# Tuning a nanobody against the sulfur carrier protein ThiS

The site considered here on ThiS, a small sulfur carrier protein from the Bacteroidota/Chlorobiota group, poses a problem of mixed chemistry. Leucines and isoleucines lie among charged side chains and exposed backbone, spread over strands, loops and the end of a helix. A binder has to cover the nonpolar surface while satisfying the polar groups it buries along the way.

Every structure described here was computed, and each substitution's effect was inferred from the modelled interface rather than measured.

Target sequence: MKVRVNSEKYELNDGDRVIALLKRLDLEGKKGFAVAVNAEVVPRSRWSDFLLHEEDEIIIISAAQGG

Starting nanobody: QVQLVESGGGLVQAGDSLRLSCAASGRTSIIQAVAWFRQAPGKEREFVAAIRWKDGSTYYADSVRGRFTISKDNAKNTVNLRMNSLKSEDTAIYYCAASIVLILGPLDNENDYGYWGQGTQVTVSS

Computed backbone of the complex, before any changes:
């Protein structure tokens, strides 16, 4: 299936959840960022069970303190 | 997912110019920003310059503003750092770093960068 990550096309396996995307991006276990899917913030407690679908819009953004 | 390789380091005289290159490979379409950091012996790693991928806006540490220029070449997936008027204080290992998360604030926080090159040595002799 194809999703968008920060507006760029990204290919995932059907049935992948947020955590699978984050593992492929080497972001699993890292802190200081937030994830939203279709404008809904997905908290870390939901990453392992939040299902992704074709054409989902995923935003990964720094949540660290600004400058 | 993203690999970075720096090149262009070397030994130069004070006042000389040097150009560093950072070649990105792998899934480069997800890069949000690229920055150069440097670390001199016995010092903490410090921010040098960054470029935001989407709009090409550039950011510089005060110590290099006016002397260094960061630019990108989309066709080659490279980021360049042109260093003019080099000083002995510029002697360091220079690291290229990339972020795949959106950064709305300052680009100078090394913790926002998840991918790092091995570094290239720049030595400026007087």
């Amino acid at each position: 299936m194809k999703v968008r990550v920060n507006s760029e096309k990204y290919e995932l396996n059907d049935g992948d959840r947020v955590i699978a995307l984050l593992k492929r991006l080497d972001l699993e276990g890292k802190k200081g960022f937030a994830v939203a899917v279709n404008a809904e913030v997905v908290p870390r407690s939901r990453w392992s069970d939040f299902l992704l679908h074709e054409e989902d819009e995923i935003i990964i953004i720094s949540a660290a303190q600004g400058g | 997912q993203v690999q970075l390789v720096e090149s262009g380091g070397g030994l130069v005289q004070a006042g000389d110019s040097l150009r560093l290159s950072c070649a990105a490979s792998g899934r480069t379409s997800i890069i949000q920003a690229v920055a150069w950091f440097r670390q001199a012996p016995g010092k903490e790693r410090e921010f040098v310059a960054a470029i935001r991928w989407k709009d090409g806006s550039t950011y510089y540490a005060d110590s290099v503003r006016g002397r260094f220029t960061i630019s990108k070449d989309n066709a080659k997936n490279t980021v360049n750092l042109r260093m003019n008027s080099l000083k002995s204080e510029d002697t360091a290992i220079y690291y290229c770093a990339a972020s795949i998360v959106l950064i709305l604030g300052p680009l100078d926080n090394e913790n926002d960068y998840g991918y790092w090159g091995q570094g290239t040595q720049v030595t400026v002799s007087s």

Residues are numbered sequentially along each chain, without an antibody numbering scheme. In the starting model, CDR3 supplied most of the interface. Its I100, V101, L102 and L104 lay against nonpolar target surface, while D112 and Y115 made hydrogen bonds. In CDR1, R27 rested on target Y10, and framework Q1 hydrogen-bonded to the backbone of target R24. Each mutant was made from, and compared with, the best design up to that point, which I call the parent sequence.

## R27W and P106D

Pairing R27W in CDR1 with P106D in CDR3 gave a predicted loss of affinity. The tryptophan kept the arginine's contact with target Y10 and also reached target L25, while binder V101 picked up target F33. Position 106 had no stable contact as either proline or aspartate. The added packing does not explain the loss, and either substitution could have been responsible.

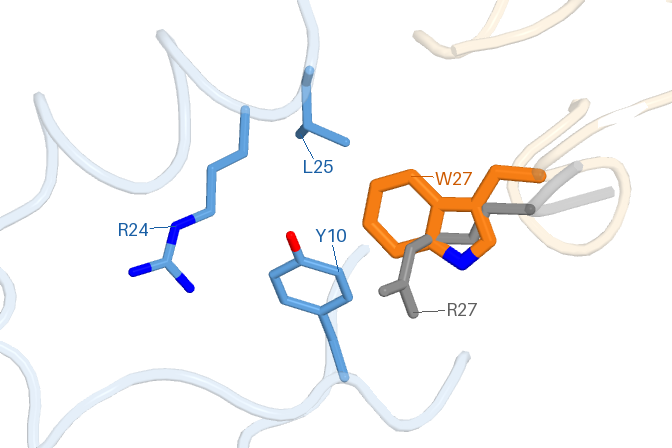
R27W beside target Y10, R24 and L25, with the old side chain gray, the new one orange and target residues blue. The close-ups each come from a single predicted structure, whose polar contacts are dashed; the discussion ignores those that don't recur across predictions.

## I100V

The mutant carrying I100V in CDR3 matched the parent sequence in predicted binding. Valine kept the backbone hydrogen bond to target N6 and the packing against target L27, but no longer reached L25, and binder L102 lost its contact with target N6. A slightly shorter branched hydrocarbon apparently sufficed here, though without an advantage it was not carried forward.

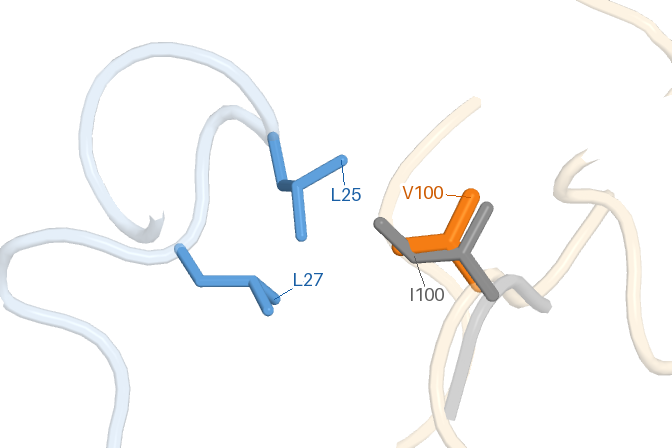
I100V with target L25 and L27.

## Q32L and Y115L

Against the parent sequence, Q32L in CDR1 with Y115L in CDR3 sharply lowered predicted affinity. The mutant could not be placed reliably on the target. Binder Q32 had only grazed target N6, whereas Y115 had hydrogen-bonded to target D26 and the backbone of L25. A leucine side chain can make neither bond, so I suspect the loss of the tyrosine, but neither substitution was tested alone.

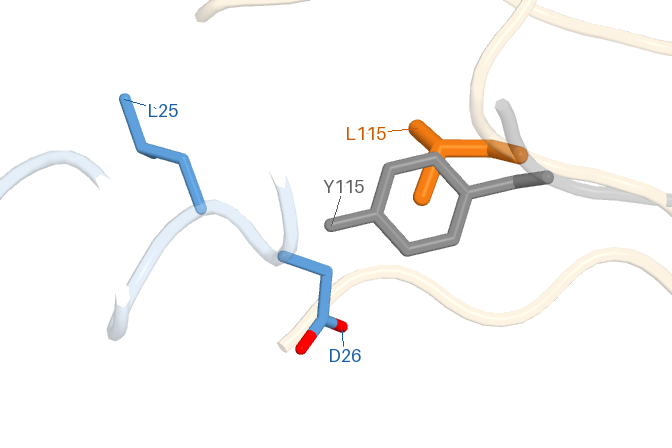
Y115L with target L25 and D26.

## S29A

S29A in CDR1 registered as probably neutral for predicted affinity. Serine and alanine both just brushed target E8, which suggests that the hydroxyl contributed little at this edge of the interface. The parent sequence kept its serine.

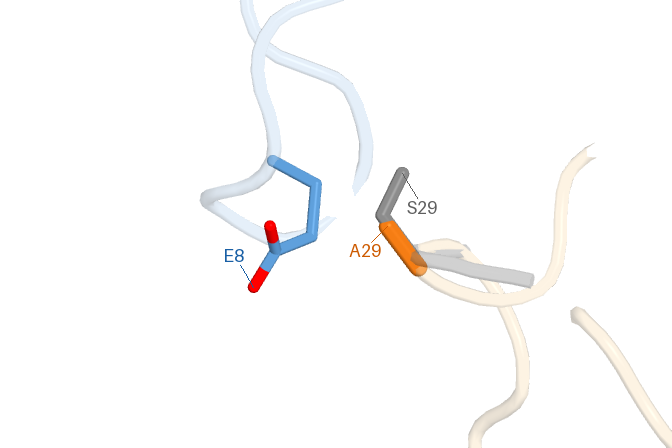
S29A with target E8.

## L102G

With L102G in CDR3, the binder fell far short of the parent sequence in predicted binding. The leucine had packed against target N6 and I61, while its backbone paired with that of target I60 and S62, much as a neighbouring strand would. The glycine mutant had no dependable binding mode. Glycine can still make backbone hydrogen bonds, but it removes the packing and loosens the chain, and either could have undermined the pairing.

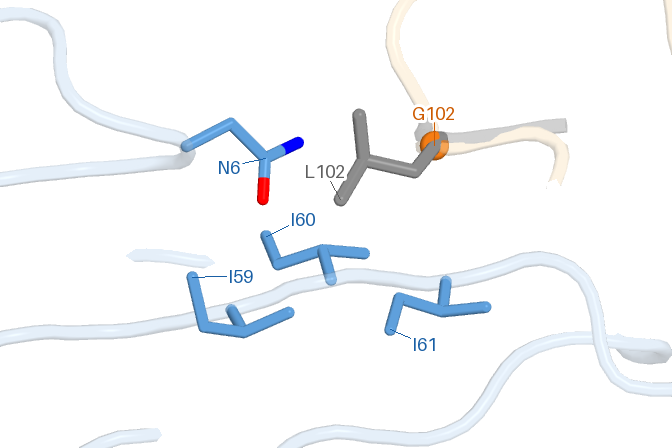
L102G with target N6, I59, I60 and I61.

## I100T

Relative to the parent sequence, I100T greatly reduced predicted affinity, leaving no well-defined complex. The comparison with valine is useful because threonine has nearly the same shape, with a hydroxyl in place of a methyl. The likely cost was pressing that polar group against target L25 and L27, whose side chains offer it no hydrogen-bonding partner.

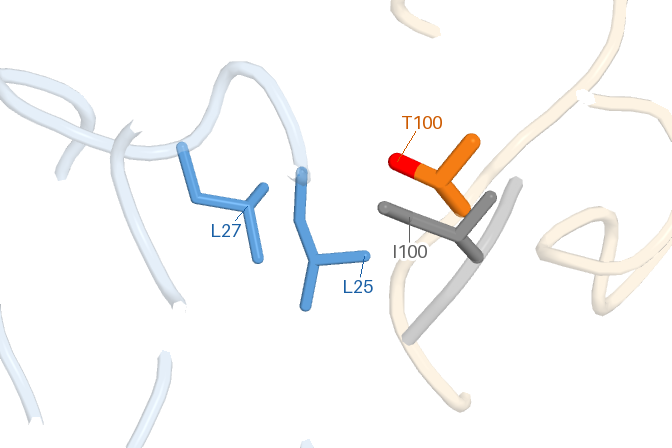
I100T with target L25 and L27.

## I100R

For I100R, the prediction was a large loss of affinity, and the binder's position became uncertain. Arginine put a long, charged side chain where isoleucine had nestled against target L25 and L27. Its aliphatic stem was presumably a poor substitute for a compact hydrocarbon, and the positive charge of nearby target R24 may have added to the mismatch.

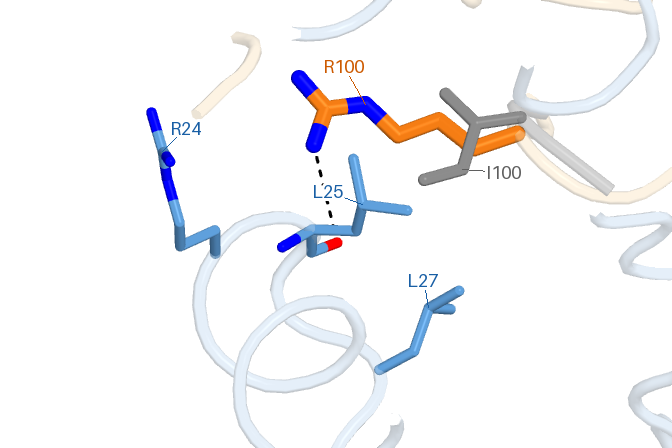
I100R with target R24, L25 and L27.

## Q32K

The Q32K mutant underperformed the parent sequence in predicted binding. Where glutamine had only skimmed target N6, lysine packed against it and hydrogen-bonded to its backbone. Binder G114 also gained a backbone hydrogen bond to target K30. These contacts do not account for the decline, although partly desolvating the lysine's charge may have cost more than they returned.

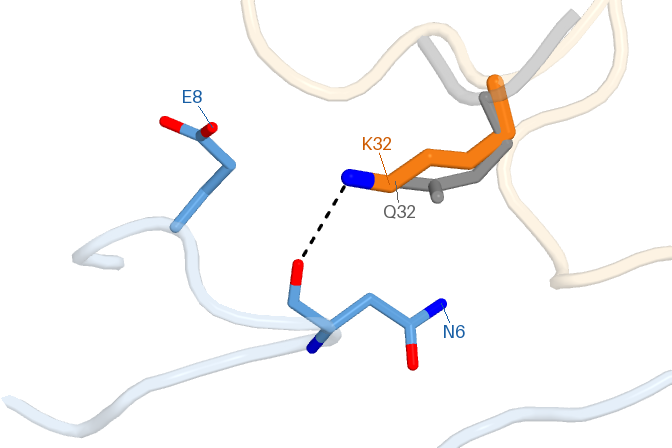
Q32K with target N6 and E8.

## S29I and L102N

Taking the parent sequence as the baseline, S29I with L102N lowered predicted affinity severely. No convincing arrangement of the complex emerged. Binder S29 had been marginal to the interface, near target E8, whereas L102 had been central. Asparagine is close to leucine in size, but its amide is a poor partner for target I61. That makes L102N the likelier cause, though S29I cannot be excluded.

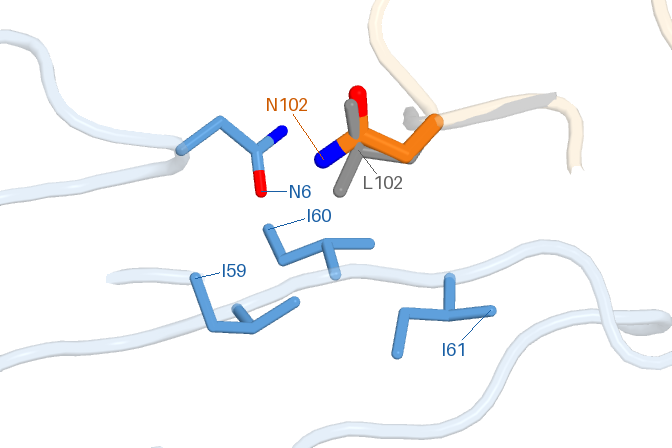
L102N with target N6, I59, I60 and I61.

## L102F

L102F on its own signalled a major loss of predicted affinity, with no trustworthy docking. Phenylalanine is amply hydrophobic, so nonpolar character alone was evidently insufficient. Its broad, rigid ring may not fit where leucine lay against target N6 and I61 while still letting the backbone pair with target I60 and S62.

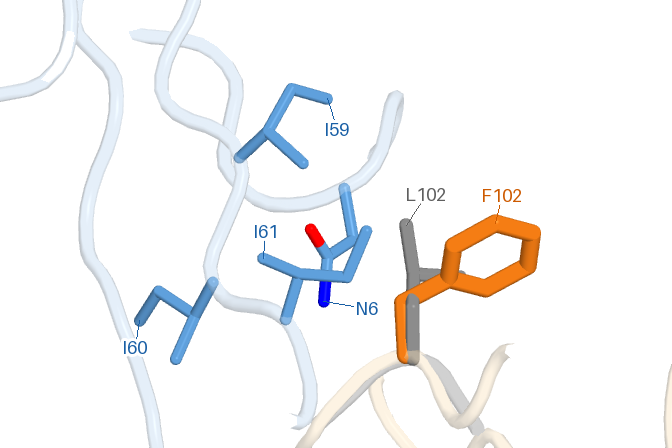
L102F with target N6, I59, I60 and I61.

## I100S

The binder bearing I100S trailed the parent sequence by a wide margin in predicted binding and did not settle into a clear orientation. Serine both removes most of the hydrocarbon that had covered target L25 and L27 and introduces a hydroxyl. Together with the valine, threonine and arginine results, this pointed to a need for a nonpolar side chain at binder position 100.

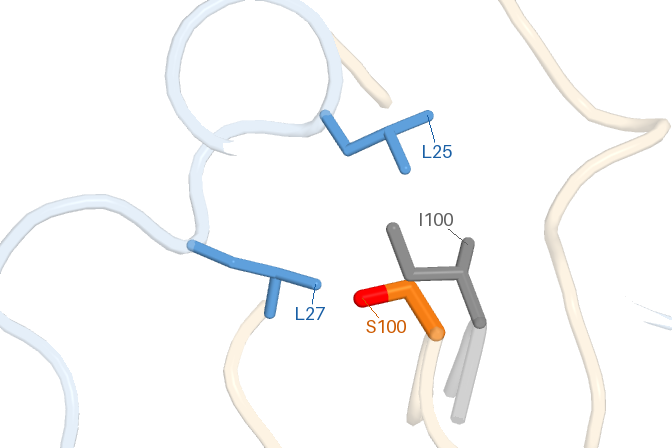
I100S with target L25 and L27.

## S29Y and I103V

Compared with the parent sequence, S29Y in CDR1 with I103V in CDR3 cut predicted affinity drastically. The mutant's placement was unresolved, although binder S29 had only brushed target E8 and I103 had scarcely met target S62. Such light contacts do not explain so large an effect. The tyrosine may have crowded the interface, or the valine may have altered CDR3's shape, and this pairing cannot separate the two.

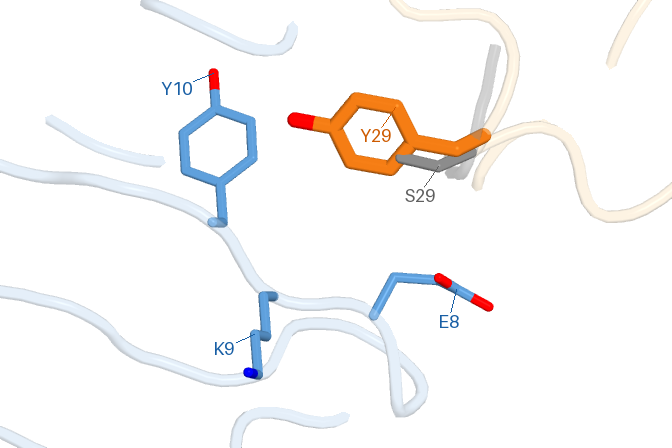
S29Y with target E8, K9 and Y10.

## L102A

The forecast for L102A was a steep drop in affinity, again without a credible bound structure. Alanine lacks glycine's unusual flexibility, yet its methyl cannot replace leucine's packing against target N6 and I61. With both smaller and larger residues faring badly, the simplest inference was that this position needs leucine's particular size and shape.

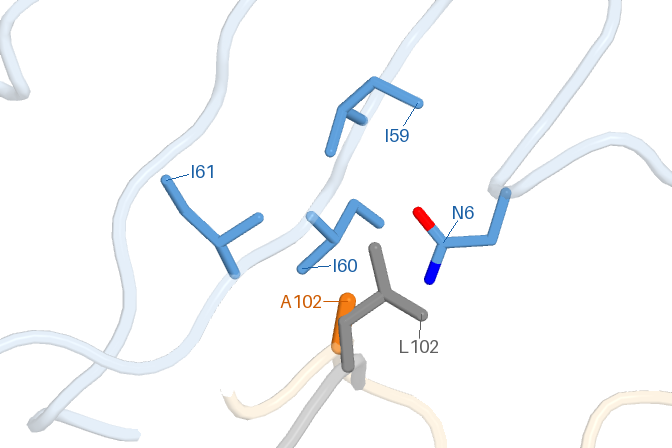
L102A with target N6, I59, I60 and I61.

## G114H

Carrying G114H in CDR3, the binder outperformed the parent sequence in predicted binding. Glycine had made only a glancing contact with target K30, whereas the histidine packed against target L27. Binder V101 gave up its own contact with that leucine, and binder I30 gained one with target Y10. The ring plausibly filled space that glycine had left empty beside the nonpolar patch. This mutant became the parent sequence.

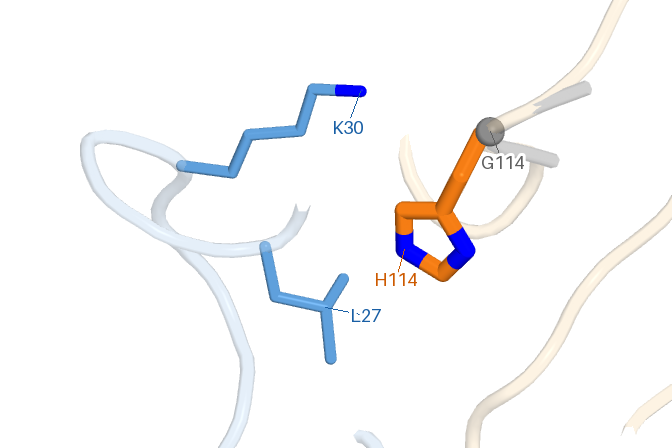
G114H with target L27 and K30.

## S29P

On the new parent sequence, S29P left predicted affinity about at baseline. Proline packed against target E8, which serine had hardly reached, and binder V101 regained target L27. CDR1 seemed to accommodate the more constrained backbone, but the extra contacts brought no clear benefit and the substitution was not retained.

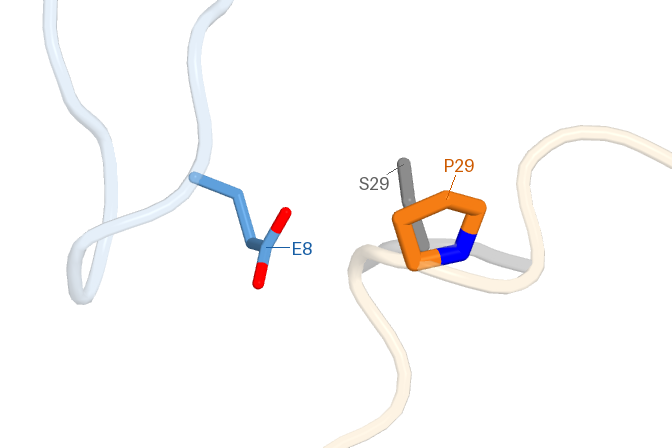
S29P with target E8.

## V101L

V101L in CDR3 came out as a predicted gain in affinity. Valine had packed against target I60, I61 and S62. Leucine kept S62 but exchanged the isoleucines for target L27 and F33. Binder H114 added packing against target K30, while L102 lost its contact with target N6. Leucine's longer reach probably let it engage the aliphatic and aromatic surface more fully. It joined G114H in the parent sequence.

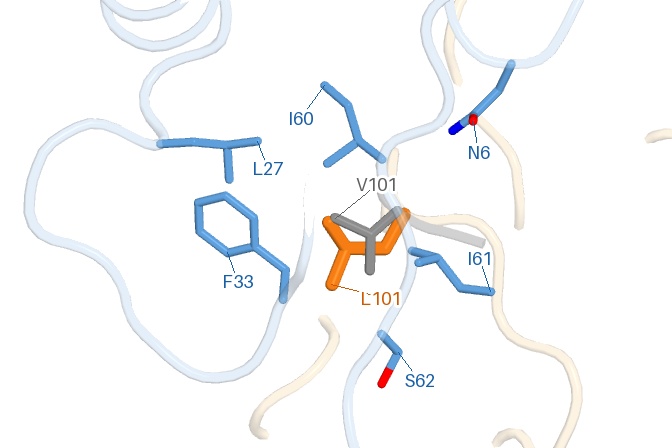
V101L with target N6, L27, F33, I60, I61 and S62.

## D112P

The mutant with D112P in CDR3 fell below the parent sequence in predicted binding. Aspartate had hydrogen-bonded to target S62, which proline only grazed. Binder L101 gained packing against target I60, but this apparently did not compensate. The missing hydrogen bond is a reasonable explanation, although proline could also have strained the loop. The aspartate stayed.

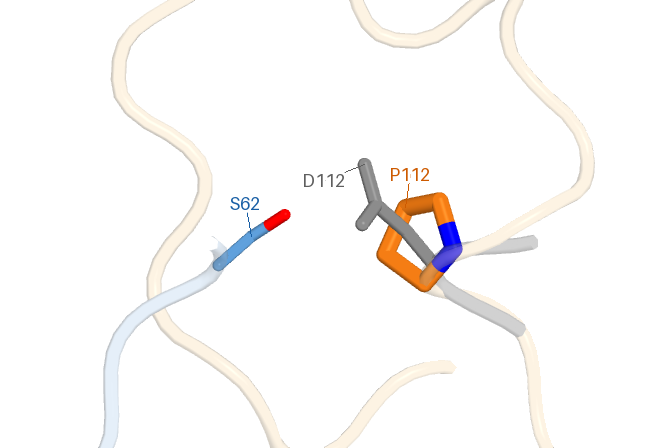
D112P with target S62.

## S29P and I100V

Starting from the same parent sequence, S29P with I100V raised predicted affinity. Proline, like serine, only brushed target E8. Valine preserved isoleucine's backbone hydrogen bond to target N6 and its packing against both L25 and L27, so the contacts offer no obvious explanation. Each substitution had been neutral alone in an earlier background. They may have worked together, or one may have suited the remodelled CDR3, but neither can be credited separately. Both were kept.

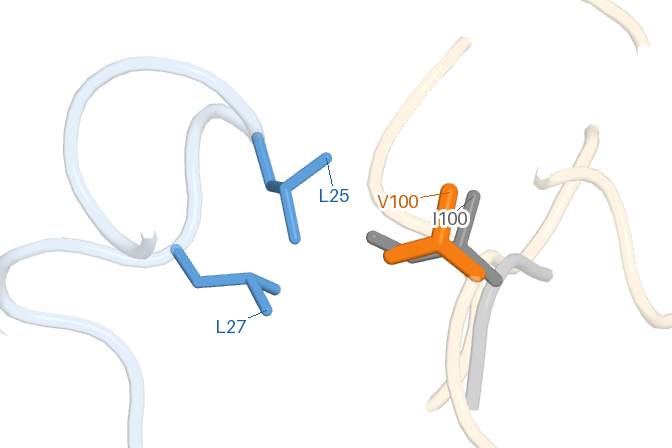
I100V with target L25 and L27.

## The resulting nanobody

That last mutant was the best design overall, combining S29P, I100V, V101L and G114H. Its interface was modelled with confidence, and its predicted binding was far better than that of the starting nanobody.

Final sequence: QVQLVESGGGLVQAGDSLRLSCAASGRTPIIQAVAWFRQAPGKEREFVAAIRWKDGSTYYADSVRGRFTISKDNAKNTVNLRMNSLKSEDTAIYYCAASVLLILGPLDNENDYHYWGQGTQVTVSS

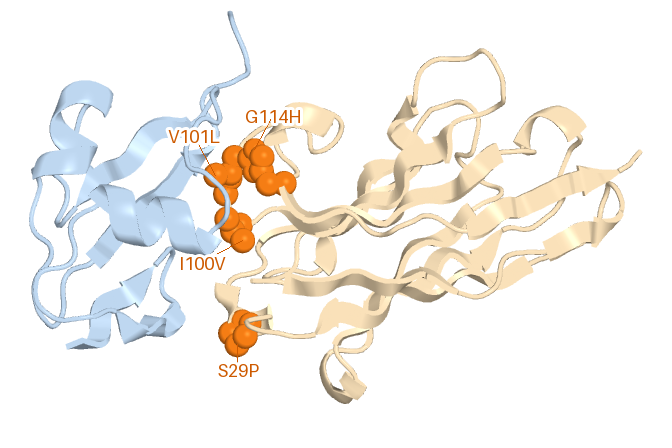
The final complex, with the target pale blue, the binder pale orange and the side chains that differ from the start as orange spheres.

## What ThiS asks of a binder

The predictions favor a closely fitted, nonpolar CDR3 core. Binder position 100 suited valine or isoleucine against target L25 and L27, with its backbone bonded to target N6. Position 101 preferred leucine to valine, reaching target L27 and F33. Position 102 did best with leucine, packed against target I61 and paired through its backbone with I60 and S62. Binder L104 also covered target I61, though it was never varied.

Around that core, the models favor histidine over glycine at binder position 114, against target L27 and K30, and aspartate over proline at 112, bonded to target S62. They also support keeping binder Y115 for its hydrogen bonds to target L25 and D26, and R27 against target Y10, although both were changed only in pairs. Binder position 29 tolerated serine, alanine or proline.

The predictions argue against polar or charged residues at binder position 100, tiny or aromatic ones at 102, and lysine at 32. Bulky residues at 29 remain suspect but unproven. Throughout, added contacts were an unreliable guide to predicted affinity, so the safer course is to preserve the fit of the core and its surrounding hydrogen bonds.